Scientist: The target is a RidA family protein from an unclassified Kribbella, and its partner is a 90-residue minibinder.

The target sequence is: MTIERTNPSGLHPTPGYHHVTKVQAETLIYLAGQCPLQPSGDLAAGGLEGQTAQVVRNILTALESAGASPEDVVRTVIYVASPVREDLAAVWTQLNASPLAPAFASASTLLGVAQLGFPGQLVEIDVTAAL

The starting binder is: MITATLIMAYELDGANKATIRVEDGDDRFRVFFRLDDEGAFVTVHHFSKNGRHLSTEKYTVEIDPDSFEEDSRARLAEIAAEFLKALAEQ

Where do they meet?

Colleague: The binder's sheet lies across the target's helix carrying R57, L60 and E64, the G67–S69 loop and the acidic pair E71 and D72, with E26, P99 and L131 nearby. All structures and outcomes here are predicted; nothing comes from measurement.

Scientist: Every substitution I name is in the binder. Which direction does binding move with T19I/R30K?

Colleague: Upward, in the prediction. Isoleucine rests against the target's S69, which threonine only grazed. Lysine keeps arginine's salt bridge to target D72 and adds hydrogen bonds to S69 and the G67 backbone, perhaps because its compact charged tip fits this loop better. Binder I7 and F32 also gain loop contacts. The substitutions share the credit, and both carry forward.

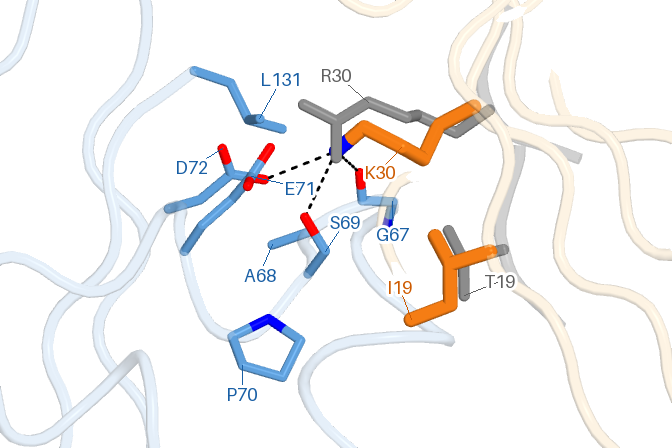
R30K and T19I by target G67, S69 and D72, with old side chains gray, new ones orange and target residues blue. Only one of the repeated predictions is pictured each time, with dashes for its possible hydrogen bonds; the text counts only contacts that most of the models share.

Scientist: Would Y10S/I19V/K30A outcompete the best design so far?

Colleague: No, it is predicted to lose heavily, and no reliable bound arrangement emerges. All three side chains shrink, plausibly giving up Y10's packing on target L60 and P99 along with K30's polar bonds to the loop region.

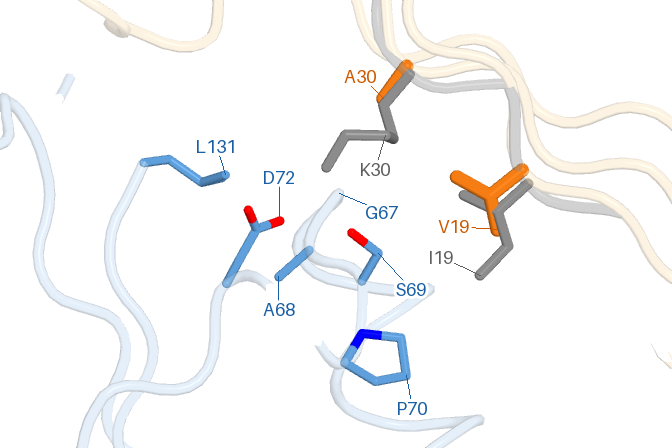
K30A and I19V, overlaid on the earlier pose, near target G67, S69 and D72.

Scientist: What's the verdict on Y10W/F32V?

Colleague: Unfavourable, with much weaker predicted binding. Tryptophan may be too bulky beside target L60 and P99, and valine too short to replace the ring lying over target E64, G67 and A68. With the binder's placement uncertain, both ideas remain guesses.

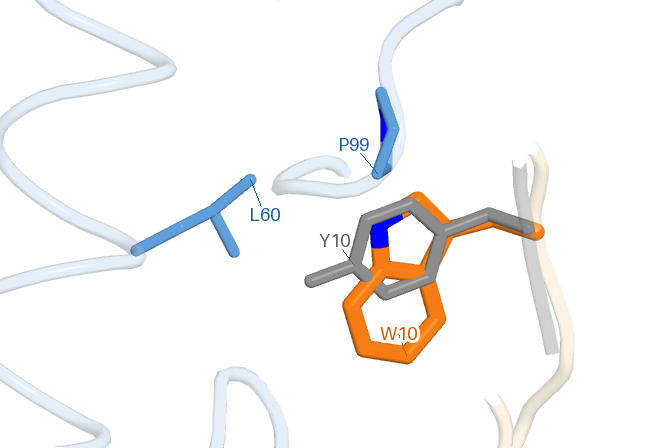
Y10W beside target L60 and P99.

Scientist: Is binding worse or better with R21Y/K30Q/F32Y?

Colleague: Far worse, as modelled, with no convincing complex. This step removes the positive charges that pair with target E71 and D72, which probably matters. It also adds a hydroxyl to a ring already close against the target loop.

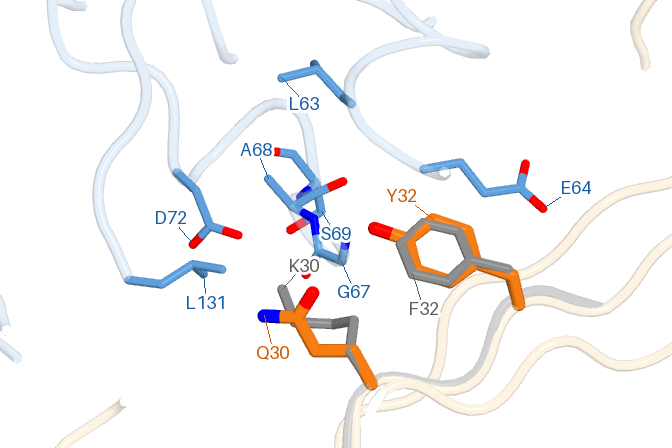
K30Q and F32Y, overlaid on the earlier pose, near target E64, G67 and D72.

Scientist: Which way does binding move with H45Y/F47Y?

Colleague: Downward, by prediction. Y45 keeps histidine's hydrogen bond to the target's E64 backbone and adds one to that of S65. Y47 bonds to the target's G67 backbone, but binder K30 loses its own bond there, and binder D13 stops packing against target R57. The new bonds may come at the expense of better ones.

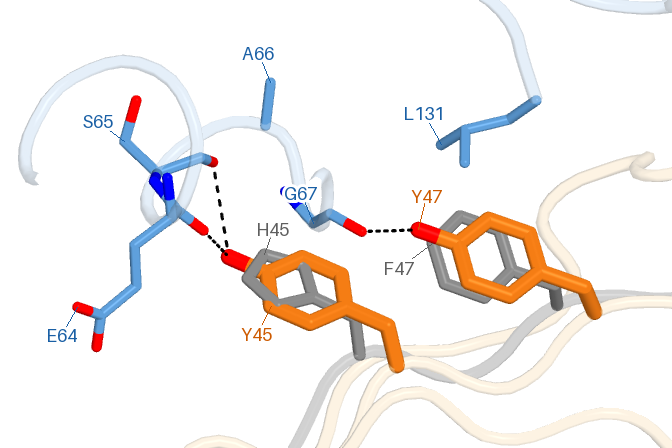
H45Y and F47Y along target E64 to G67 and L131.

Scientist: Would I19K/F32Y/F47I win the target from the best design so far?

Colleague: No, it is expected to lose badly, and its position is unresolved. I19's nonpolar contact with target S69 gives way to a charged side chain, while both phenylalanines against target G67 change. Any of these could spoil the fit.

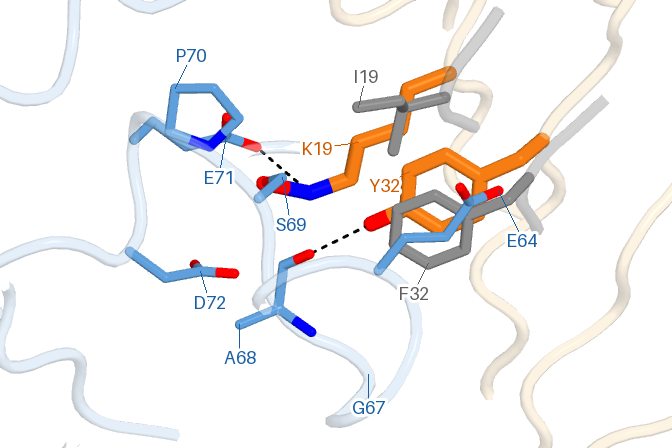
F32Y and I19K near target E64, G67 and S69.

Scientist: And the verdict on F47L/N50Q?

Colleague: Unfavourable: computed binding weakens. Leucine still touches target L131 but loses the ring's contact with G67. The longer glutamine reaches target E26 more fully, and binder G51 gains a backbone hydrogen bond to target T27, apparently without compensating.

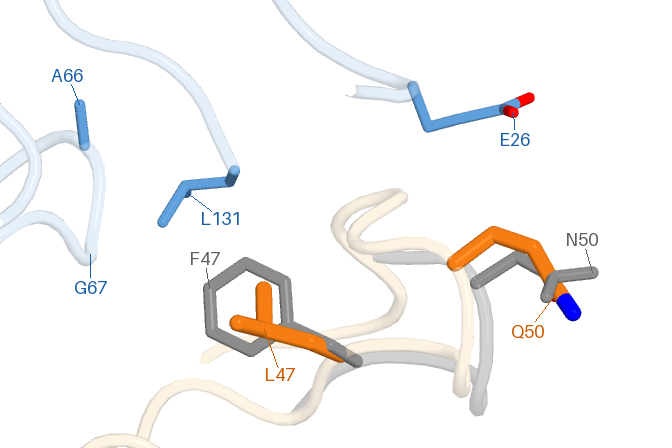
F47L and N50Q with target E26, G67 and L131.

Scientist: Is binding better or worse with I19T/K30R/E57Y?

Colleague: Worse, the prediction says. Threonine again only brushes target S69, and arginine holds target D72 without lysine's hydrogen bonds to the loop. That supports the value of I19 and K30 together, though binder position 57, which has no lasting target contact either way, could contribute indirectly.

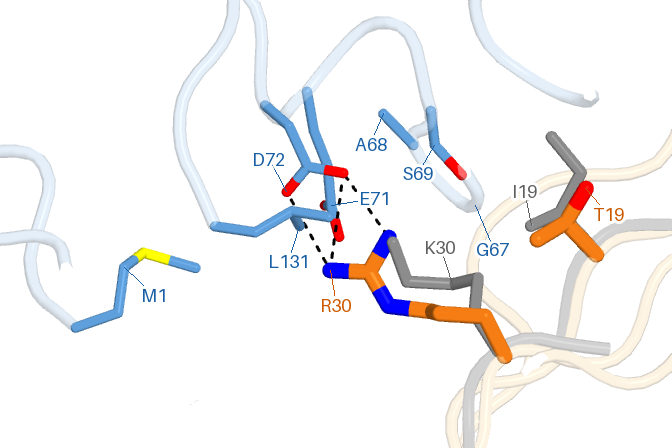
K30R and I19T facing target G67, S69 and D72.

Scientist: Where does binding go with M8Q/S48D/T60P?

Colleague: Upward, as computed. Methionine lay against target P70 and P99; glutamine instead hydrogen bonds to the P99 backbone, whose carbonyl is a natural partner for an amide. Binder I7 and F32 give up their contacts with target S69 and A68, respectively. Binder positions 48 and 60 make no consistent contact before or after, so Q8 is the tempting explanation, but it isn't isolated. All three join the best design so far.

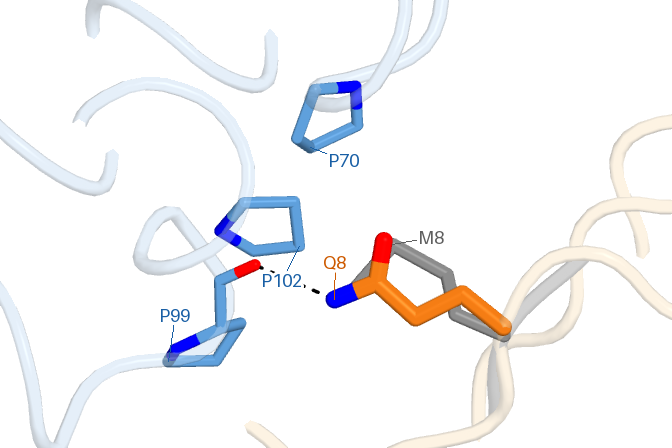
M8Q beside target P70, P99 and P102.

Scientist: Would I20V/S72G outcompete that design?

Colleague: Plausibly not; they look evenly matched in the prediction. Neither binder position engages the target steadily, with the old side chain or the new, which may explain why trimming them matters little. Neither substitution is kept.

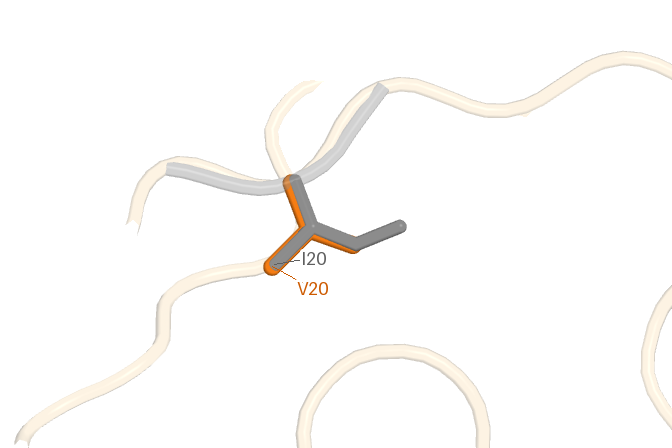
I20V, with no target residue near enough to draw.

Scientist: What's the verdict on I7Y/Y10S/N50R?

Colleague: Strongly unfavourable for predicted binding, with no dependable docking. Serine probably cannot span target L60 and P99 as tyrosine does. The larger side chains at binder positions 7 and 50 might also disturb the contacts with target E71 and E26.

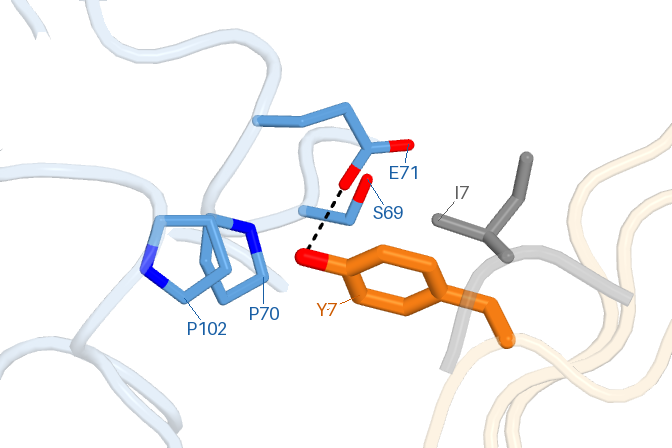
I7Y near target S69, P70, E71 and P102.

Scientist: Is binding worse or better with Q8L/Y10F?

Colleague: Much worse, as modelled. Leucine touches target P70 and P99 but cannot make glutamine's hydrogen bond. Phenylalanine still meets target L60 and P99, and packing on target R57 shifts from binder D13 to L12. Since the nonpolar contacts survive, the missing amide, hydroxyl or both may be responsible.

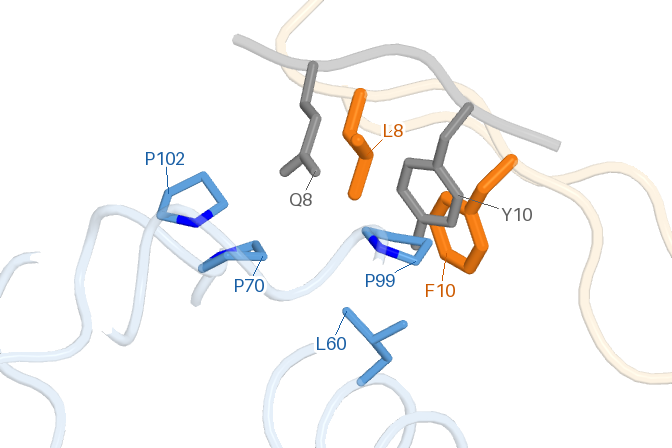
Q8L and Y10F by target L60, P70 and P99.

Scientist: Which direction does F32L/F47Y take binding?

Colleague: Sharply downward, by prediction. Leucine keeps contact with target E64 but loses G67. Y47 hydrogen bonds to the target's G67 backbone in place of packing on G67 and L131, and binder H45 loses its bond to the target's E64 backbone. One new polar contact seems a poor exchange for that close fit.

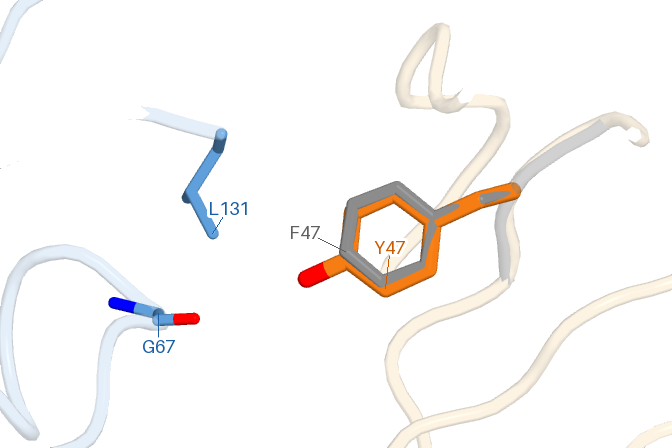
F47Y by target G67 and L131, with the old binder overlaid on the new pose.

Scientist: Would Q8I/F47W beat the best design so far?

Colleague: No, it is predicted to fall far behind. Isoleucine touches target P99 without the hydrogen bond, while tryptophan retains the contacts with target G67 and L131. Elsewhere, binder D13 loses its packing on target R57, though other contacts appear. The lost bond may matter, but the contacts don't fully explain so large a drop.

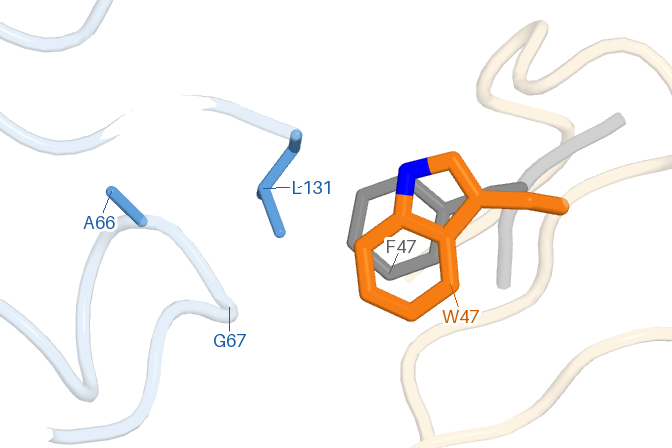
F47W beside target A66, G67 and L131.

Scientist: What's the verdict on K30R/F32V/E57H?

Colleague: Unfavourable, with far weaker computed binding. Arginine holds target S69 and D72 but misses the G67 backbone. Valine scarcely reaches target E64 and leaves G67, and binder position 57 still has no stable contact. Loosening two holds on the same target glycine is a plausible cause.

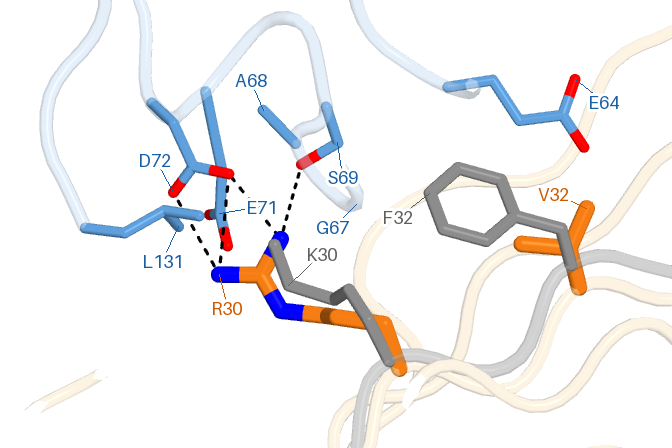
K30R and F32V near target E64, G67, S69 and D72.

Scientist: Does I7Q/Y10W/D13I make binding worse or better?

Colleague: Far worse, in the prediction, and the binder cannot be placed with confidence. Isoleucine cannot reproduce D13's salt bridge to target R57. The side chains touching target E71, L60 and P99 change too, so the blame can't be divided.

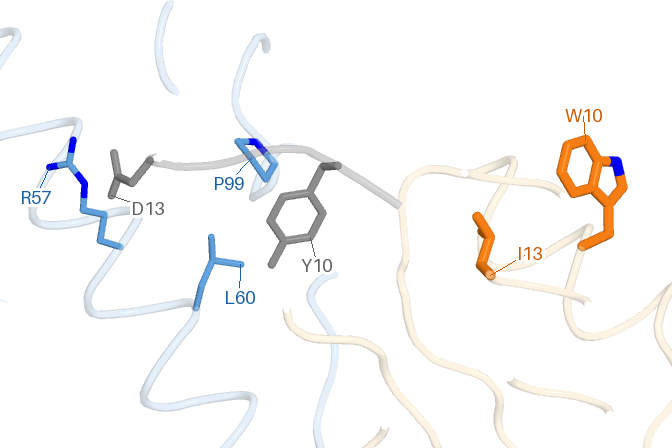
Y10W and D13I, overlaid on the earlier pose, by target R57, L60 and P99.

Scientist: Which way does binding go with Q8A/R21K/F32E?

Colleague: Steeply downward, as computed, without a trustworthy complex. Alanine lacks the amide that bonds to target P99, and glutamate would put a negative charge beside target E64, where a ring used to lie. Lysine preserves the charge facing target E71, though with less reach.

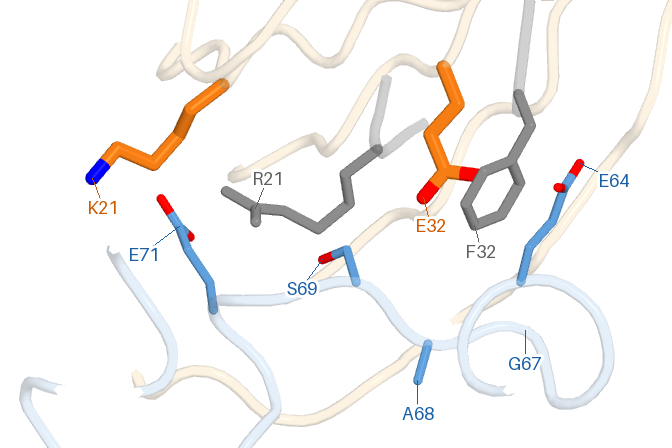
F32E and R21K near target E64, G67 and E71.

Scientist: Would Y10W/F32H outcompete the best design so far?

Colleague: No, it is expected to lose by a wide margin. Tryptophan keeps target P99 but loses L60, and histidine only skims target E64 and A68. Both replacements are aromatic, which suggests that ring size and polarity matter as well.

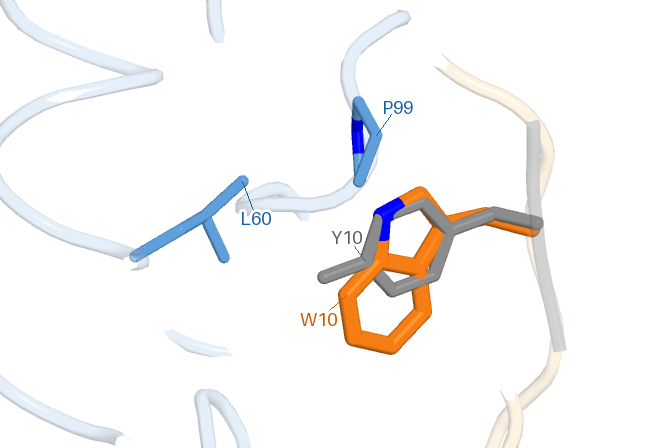
Y10W with target L60 and P99.

Scientist: And the verdict on Y10N/K30E/H45T?

Colleague: Very unfavourable for modelled binding, with no clear bound position. Glutamate reverses the charge facing target D72 and probably repels it. The other substitutions remove the ring on target L60 and P99 and the histidine bonded to the target's E64 backbone.

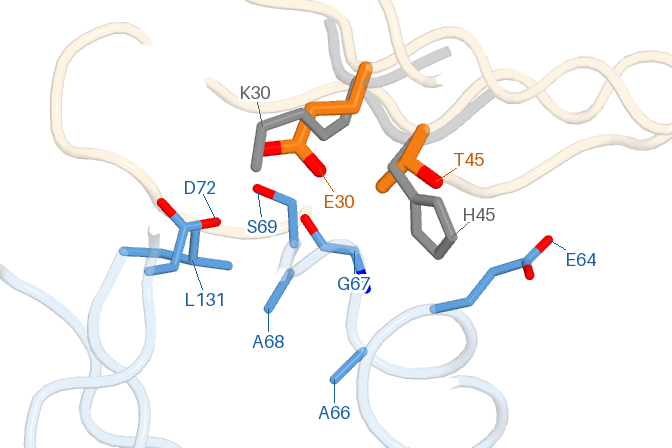
K30E and H45T, overlaid on the earlier pose, near target E64, G67 and D72.

Scientist: Which design comes out best overall?

Colleague: The one carrying M8Q/T19I/R30K/S48D/T60P. It is predicted to bind far better than the start, with a confidently modelled interface.

Its sequence is: MITATLIQAYELDGANKAIIRVEDGDDRFKVFFRLDDEGAFVTVHHFDKNGRHLSTEKYPVEIDPDSFEEDSRARLAEIAAEFLKALAEQ

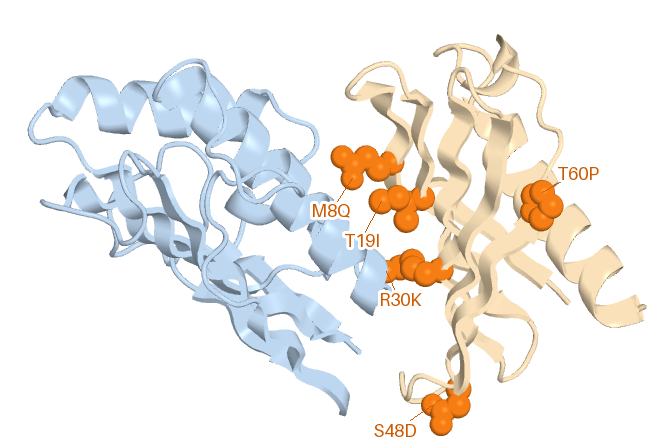
The final complex, with the target pale blue, the binder pale orange and side chains that differ from the start as orange spheres.

Scientist: So what does this target want from a binder?

Colleague: The predictions favour a close fit around the target's G67–S69 loop. On the binder, that means lysine at 30 to bond with the loop and target D72, isoleucine at 19 against target S69, and phenylalanines at 32 and 47, whose flat rings probably suit the open surface of a glycine. Beside them, binder H45 bonds to the target's E64 backbone.

Near target P99, they favour glutamine at binder position 8 for a backbone hydrogen bond and tyrosine at 10, which also reaches target L60. The best design keeps complementary charges too: binder D13 against target R57, and binder R21 against target E71.

They argue against removing those charges or altering the rings, even conservatively. Every variant changing binder Y10 or F32 is predicted to be far worse, and every replacement of K30 or F47 also loses, although each comes with other substitutions. Extra contacts alone are a poor guide: a salt bridge from binder K17 to target E64 appears repeatedly in variants with weaker predicted binding.